# Substitutions in a minibinder directed at a MarR family regulator

The site on this MarR family winged helix-turn-helix transcriptional regulator from Acetobacterium posed a problem of mixed chemistry. Nonpolar side chains lay among basic and acidic ones, so a binder had to cover hydrophobic surface without stranding charged groups away from water. The starting point was a helical minibinder of 93 residues.

Target sequence: MENPNPWSEIISLLQSAESKLAKARVRAFESHGLTAPQVSILLLIDKKGAMKISDIADELDMINSNVSNICSRLEKAGFIVRKRLKDDQRVVKVELTDDAKHKMAEIKASADAFYKCIEENVSQKDFEEINTGLVKLNKLFDLFCKNKK

Starting binder: SLEEILSSKDESILELLKEYVKENSDDDDDDDDAAFAASIIYQFLNSKRGQRTFDKLAKAAKSEDAEDLAYALQEFYTGMQAYNSAIWNLLFQ

Structure prediction before any mutation:
Amino acid sequence: MENPNPWSEIISLLQSAESKLAKARVRAFESHGLTAPQVSILLLIDKKGAMKISDIADELDMINSNVSNICSRLEKAGFIVRKRLKDDQRVVKVELTDDAKHKMAEIKASADAFYKCIEENVSQKDFEEINTGLVKLNKLFDLFCKNKK
Amino acid sequence: SLEEILSSKDESILELLKEYVKENSDDDDDDDDAAFAASIIYQFLNSKRGQRTFDKLAKAAKSEDAEDLAYALQEFYTGMQAYNSAIWNLLFQ
Repeated sequence: MENPNPWSEIISLLQSAESKLAKARVRAFESHGLTAPQVSILLLIDKKGAMKISDIADELDMINSNVSNICSRLEKAGFIVRKRLKDDQRVVKVELTDDAKHKMAEIKASADAFYKCIEENVSQKDFEEINTGLVKLNKLFDLFCKNKK
Repeated sequence: SLEEILSSKDESILELLKEYVKENSDDDDDDDDAAFAASIIYQFLNSKRGQRTFDKLAKAAKSEDAEDLAYALQEFYTGMQAYNSAIWNLLFQ
């Protein structure tokens, strides 16, 4: 007699929750007229500062020519500028303009509004129960990972 | 035509993807789901993994081997979910 595996519903719920969160994030940037690749590049530069196109491509696992083309369009739209390093003028980095920094702040605020809506509809006790359950789940998954060395 | 749509990385292709997904949906009430699907497909296709797994999918779609097609679909779908999740976790934390 096989032991039942009770994990299929838990994994399905995790996938569903992640999908709903991803939809909220896509809505936040599409409501501001940006595509997902555009937002990915802008948010990465916002997080890490000025970057070479090749480093952006590596961080996002993107094709170098695609990043270059998107950056050219973002530069034309006024969201990035190219900057040569003082120590080596052959090195060109892209950095955000003030307009892009403002837009990224608006997108992050739109994404945060999703969390605020949830907080207004969830009791403190429910929130703590969810957190406790997720902590326990992560610890259980750590046990699986320890056995795979 | 779908292969031509998915091979382009032009931003206008996102609107064509939204239309294509909507026309092939069984449920017209889910316009937001079609837009979301198009957006995550477009994001993944701009990645190295997305292009490689799409090339396999396109090749399998031309064959009459249903197992190759099913495997290529699974590889594309799971790669897309993993990539988009990892990118969003990197950027929105």

Every structure and effect on binding described here came from computation, not experiment. Each variant was built on, and compared with, the incumbent, the best design at that point.

## p.Glu11Asn + p.Phe36Asp + p.Leu91Tyr

Binder Glu11 bonded with target Gln38 and Arg73, Phe36 covered target Ala22, Lys23 and Val26, and Leu91 met target Ser40, Leu43 and Leu44. Benchmarked against the incumbent, this variant ranked far lower for predicted binding.

Asn11 found no lasting partner, Asp36 paired with target Arg27 but left Ala22 and Val26, and Tyr91 lay against target Phe29 and Leu43. Lost nonpolar packing plausibly outweighed the new salt bridge, although no substitution was isolated.

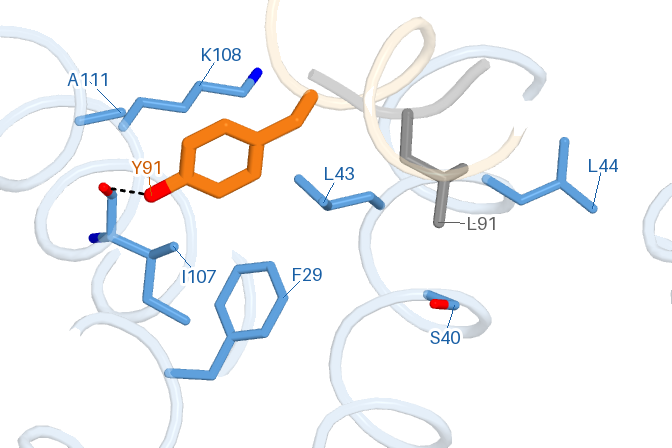
Close-up of p.Leu91Tyr (old side chain gray, new orange) with target Phe29, Ser40, Leu43 and Leu44 (blue). Throughout, dashed lines are the polar contacts of just the one model drawn; the description keeps to bonds found in a majority of the models.

## p.Ser39Tyr

Binder Ser39 formed a hydrogen bond with target Glu30. In this binder, tyrosine reduced predicted binding.

The ring reached target Val26, Phe29, Glu30, Thr35 and Ala36, while binder Tyr42 lost target Thr35. Crowding, or covering Glu30 without the former hydrogen bond, may have cost more than the added contacts returned.

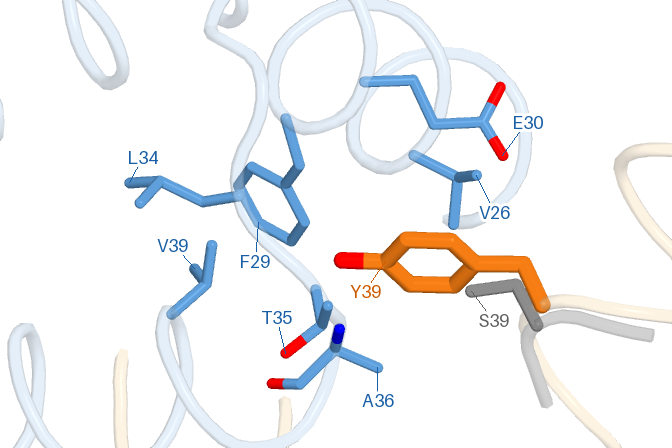
p.Ser39Tyr with target Val26, Phe29, Glu30, Thr35 and Ala36.

## p.Leu14Asp + p.Phe36Lys + p.Phe92Trp

Binder Leu14 rested on target Thr35, Phe36 on the patch around target Val26, and Phe92 on target Arg25, Leu43, Ile107 and Ala111. So edited, the binder was expected to bind less strongly.

Asp14 lost contact, and Lys36 brought positive charge close to target Arg27. That repulsion may have contributed, whereas Trp92 remained broadly packed.

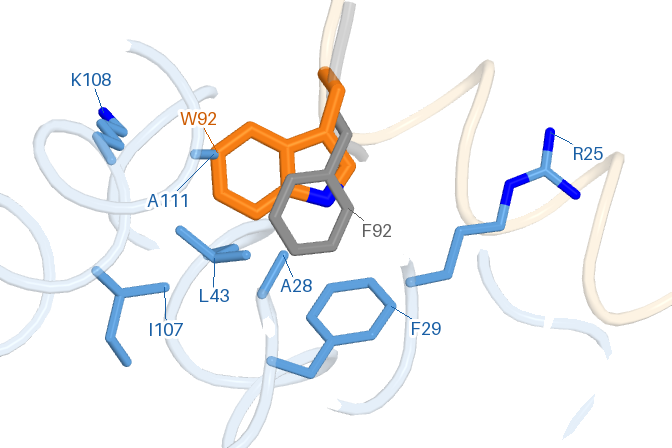
p.Phe92Trp with target Phe29, Leu43, Ile107 and Ala111.

## p.Leu90Tyr

Binder Leu90 engaged target Lys47 through a backbone hydrogen bond. The tyrosine variant emerged as probably tighter than the incumbent in the model, and was carried forward.

Tyr90 kept that bond and added packing against target Leu44 and Lys47, while binder Asp30 gained a salt bridge to target Arg27. The flat ring probably suited both the leucine and the aliphatic stem of the lysine.

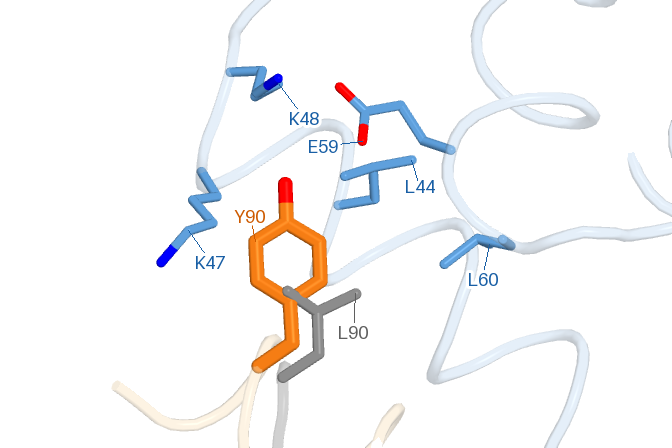
p.Leu90Tyr with target Leu44, Lys47 and Glu59.

## p.Ile5Glu + p.Asn84Met + p.Ile87Val

Binder Ile87 lay against target Leu60, whereas binder Ile5 and Asn84 had no persistent target contact. Compared with the incumbent, the combination was predicted to reduce affinity.

Val87 only grazed target Ser40 and Leu60, and the other new residues stayed unengaged. The shorter side chain may have loosened the packing, but indirect effects of its companions remained possible.

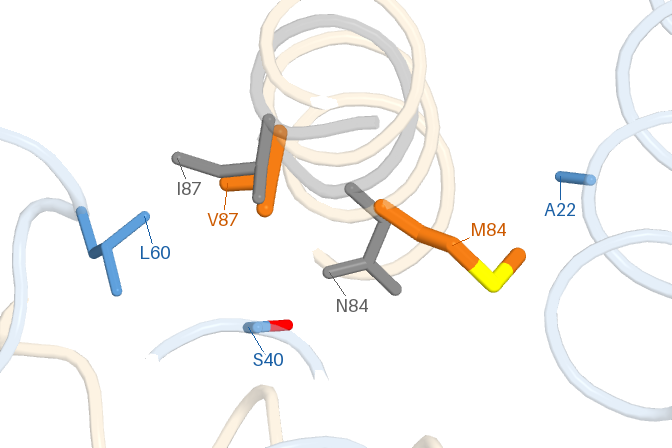
p.Ile87Val + p.Asn84Met with target Ala22, Ser40 and Leu60.

## p.Asn46Met + p.Ser47Val + p.Arg49Tyr

Binder Asn46 hydrogen-bonded to target Asn66 and the Ile63 backbone, and touched target Pro37 and Met62. Binder Ser47 and Arg49 skimmed the loop around target Asp61. With these substitutions in place, predicted affinity fell sharply.

The variant could not be placed reliably on the target, so its contacts were unknown. Bulkier, less polar residues may have disturbed the turn that faced this loop.

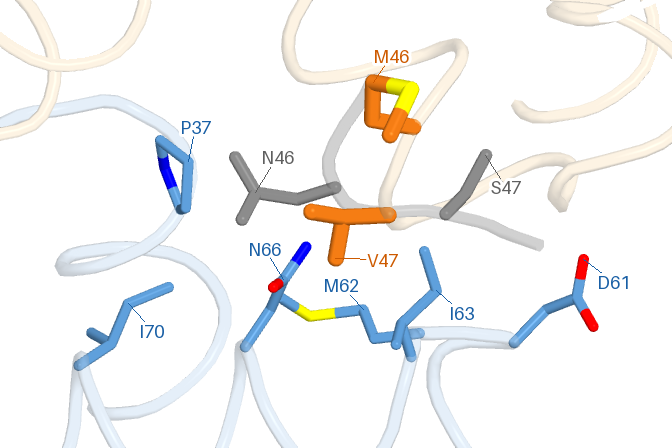
p.Asn46Met + p.Ser47Val, laid onto the earlier design's pose, with target Asp61, Ile63 and Asn66.

## p.Ala35Gly + p.Phe36Ile + p.Asn89Asp

Binder Ala35 had no stable partner, Phe36 covered target Ala22, Lys23 and Val26, and Asn89 hydrogen-bonded to target Arg25. Set against the incumbent, the variant ranked lower for computed binding.

Gly35 brushed target Glu30, Ile36 exchanged target Ala22 for Arg27, and Asp89 formed a salt bridge with target Arg25. Loss of the ring, or glycine's tendency to destabilize helices, could have been responsible.

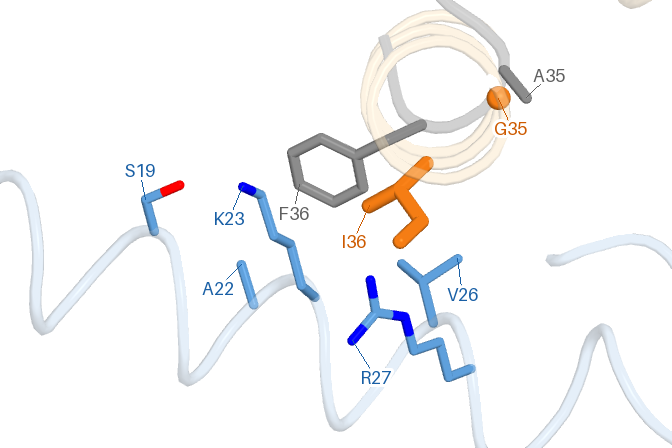
p.Phe36Ile + p.Ala35Gly with target Ala22, Lys23, Val26 and Arg27.

## p.Asp30Glu + p.Ser47Asn + p.Tyr90Met

Binder Asp30 paired with target Lys23 and Arg27, Ser47 skimmed the target's Asp61 loop, and Tyr90 covered target Leu44 and Lys47. These substitutions weakened modelled binding.

Glu30 of the binder disengaged, and Met90 retained only the backbone bond. Asn47 bonded to target Asp61, but binder Lys48 lost its own backbone bond there. The new bonds apparently did not repay the combined losses.

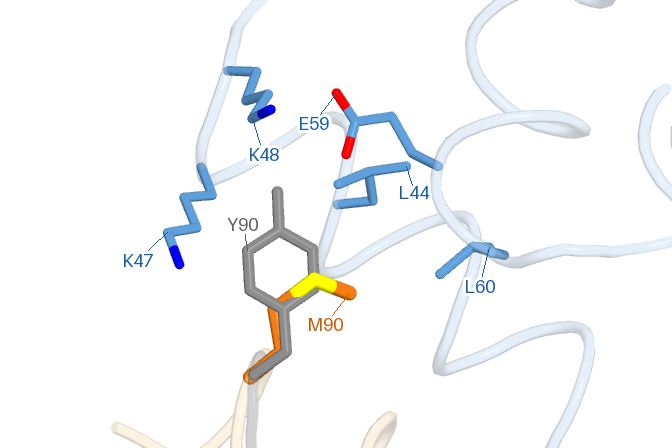
p.Tyr90Met with target Leu44, Lys47 and Glu59.

## p.Asp26Glu + p.Tyr90His + p.Gln93Asp

Binder Asp26 and Gln93 made marginal contact with target Ser16 and Lys47, respectively, and Tyr90 lay on target Leu44 and Lys47. Altered in this way, the binder was expected to hold the target less strongly.

Glu26 had no steady partner, Asp93 stayed peripheral, and His90 kept just the backbone bond. As with methionine, the loss of tyrosine's packing was a plausible but unisolated cause.

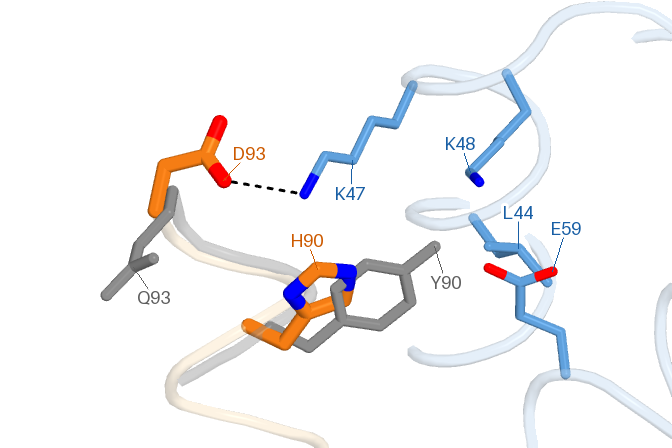
p.Tyr90His + p.Gln93Asp with target Leu44, Lys47 and Glu59.

## p.Leu2Ile + p.Leu73Ile + p.Phe92Met

Binder Phe92 contacted target Leu43 and Ala111, while neither leucine steadily touched the target. This variant was predicted to be probably tighter than the incumbent, and all three substitutions were retained.

Met92 only brushed the same residues, and both isoleucines remained out of contact. Binder Trp88 gained target Ser40, and binder Ser39 traded its bond with target Glu30 for packing on Val26. A subtle reseating was possible, but the contacts did not clearly explain the gain.

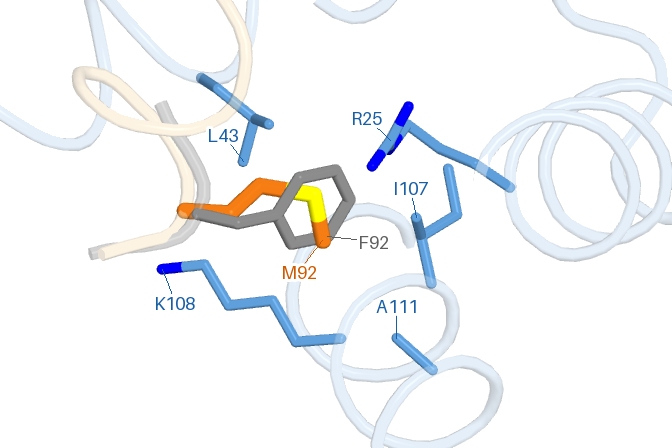
p.Phe92Met with target Leu43, Ile107 and Ala111.

## p.Lys48Gln

Binder Lys48 shared a backbone hydrogen bond with target Asp61 and lay along Asp61, Met62 and Ile63. Glutamine was predicted to preserve affinity, and the incumbent stood.

Gln48 kept the bond and most of the packing, suggesting that the backbone mattered more here than the charge.

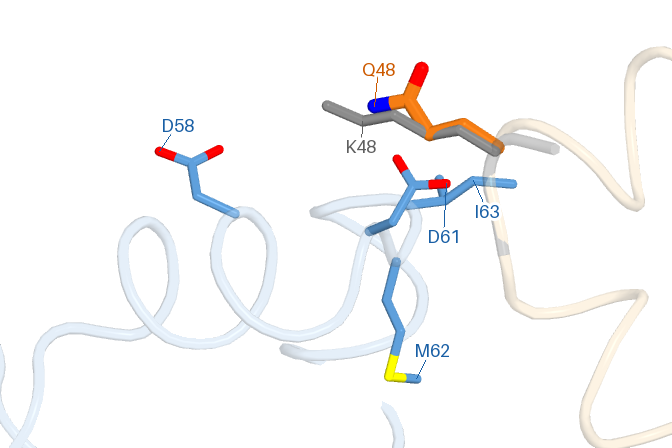
p.Lys48Gln with target Asp58, Asp61, Met62 and Ile63.

## p.Phe36Tyr + p.Ser47Gly + p.Met92Lys

Binder Phe36 sat on target Ala22, Lys23 and Val26, Ser47 bordered the target's Asp61 loop, and Met92 grazed target Leu43 and Ala111. When these substitutions were introduced, computed affinity dropped steeply.

No dependable complex emerged. A buried hydroxyl, a more flexible turn or a charge beside nonpolar surface could each have contributed.

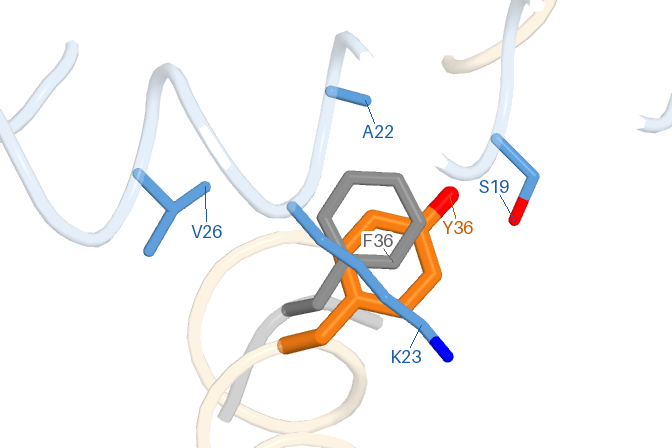
p.Phe36Tyr with target Ser19, Ala22, Lys23 and Val26.

## p.Arg49Lys

Binder Arg49 made only glancing contact with target Asp61. The lysine variant ranked about equally for predicted binding and was not adopted.

Lys49 kept both the charge and the faint contact, which probably explained the tolerance.

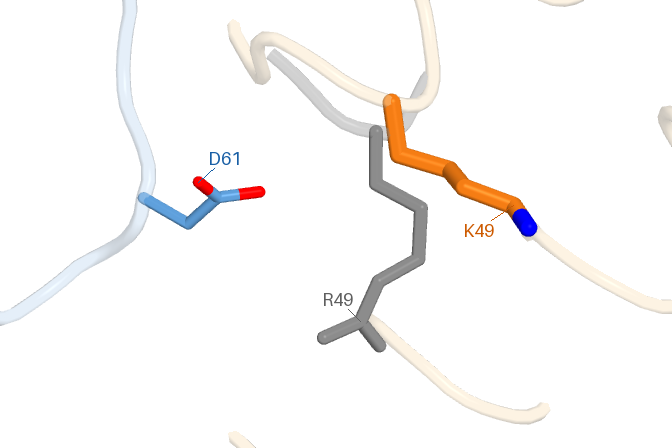
p.Arg49Lys with target Asp61.

## p.Asn84Met

Binder Asn84, which lacked a steady target contact, was now replaced alone. Methionine reduced predicted binding.

Met84 was also unengaged, yet the binder shifted. Its Asp32 and Asp33 lost salt bridges to target Arg27 and Lys23, and Asp33 approached the like charge of target Glu30. The effect therefore seemed indirect, and may also have burdened the earlier combination containing this substitution.

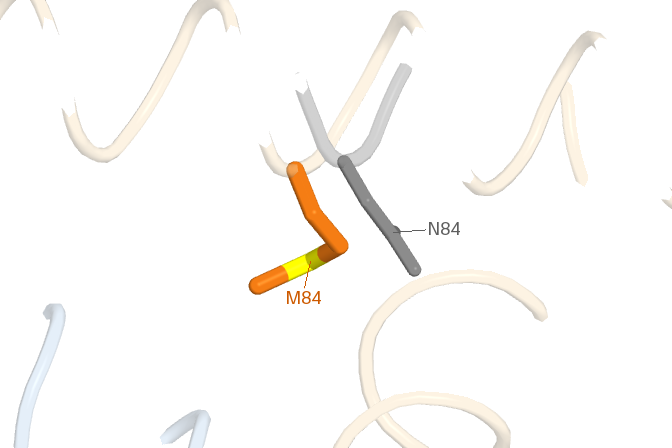
p.Asn84Met, with no target residue near enough to be drawn.

## p.Ser25Leu

Binder Ser25, in a loop, lightly touched target Ser19 and Lys23. With leucine there, the binder was expected to bind less strongly.

Leu25 made no lasting contact. Serine may have better suited the loop's shape or solvation, but the contacts offered little explanation.

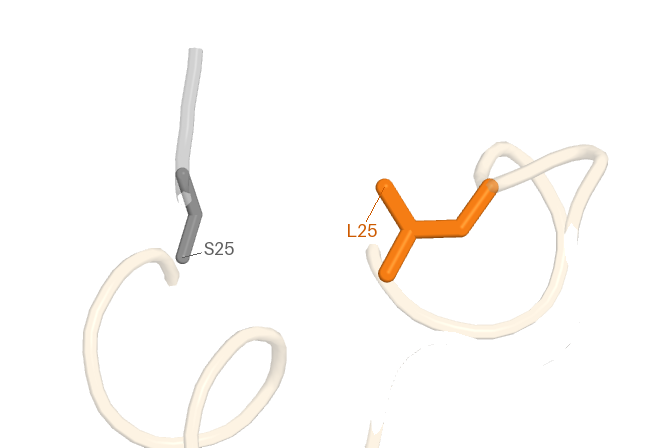
p.Ser25Leu, with the old binder laid onto the new pose and no target residue near enough to be drawn.

## The resulting design

The best design carried p.Leu2Ile + p.Leu73Ile + p.Leu90Tyr + p.Phe92Met. It ranked above the start for predicted binding, with a confidently modelled interface.

Final binder: SIEEILSSKDESILELLKEYVKENSDDDDDDDDAAFAASIIYQFLNSKRGQRTFDKLAKAAKSEDAEDLAYAIQEFYTGMQAYNSAIWNYLMQ

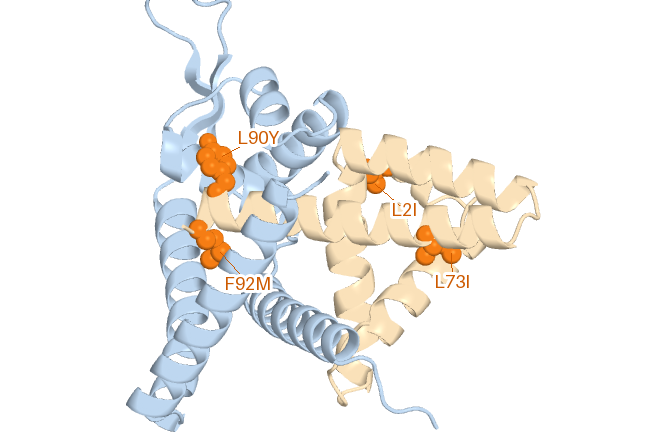
The whole final complex, with the target pale blue, the binder pale orange and side chains differing from the start as orange spheres.

The predictions favored a hydrophobic binder helix, with Ile87 on target Leu60, Trp88 near target Phe29 and Val39, and Leu91 on target Leu43 and Leu44. Tyrosine at binder position 90 was the only gain isolated, and it finally covered target Leu44 and Lys47 while bonding to Glu59. Position 92 accommodated methionine in place of a ring.

Elsewhere on the binder, the predictions favored a small residue at 39 and retention of Phe36, although the latter was only replaced in combinations. Aspartates at 26, 27, 32 and 33 complemented target Lys20, Lys23 and Arg27. Binder Asn46 and the backbone at 48 held the target's Asp61 to Ile63 loop, with lysine or glutamine serving at 48.

The predictions argued against tyrosine at 39, methionine at 84 and leucine at 25, and, less certainly, against charge at 36 or 92 and remodelling of the turn around 47. Added contacts were not enough on their own, particularly when existing ones were displaced.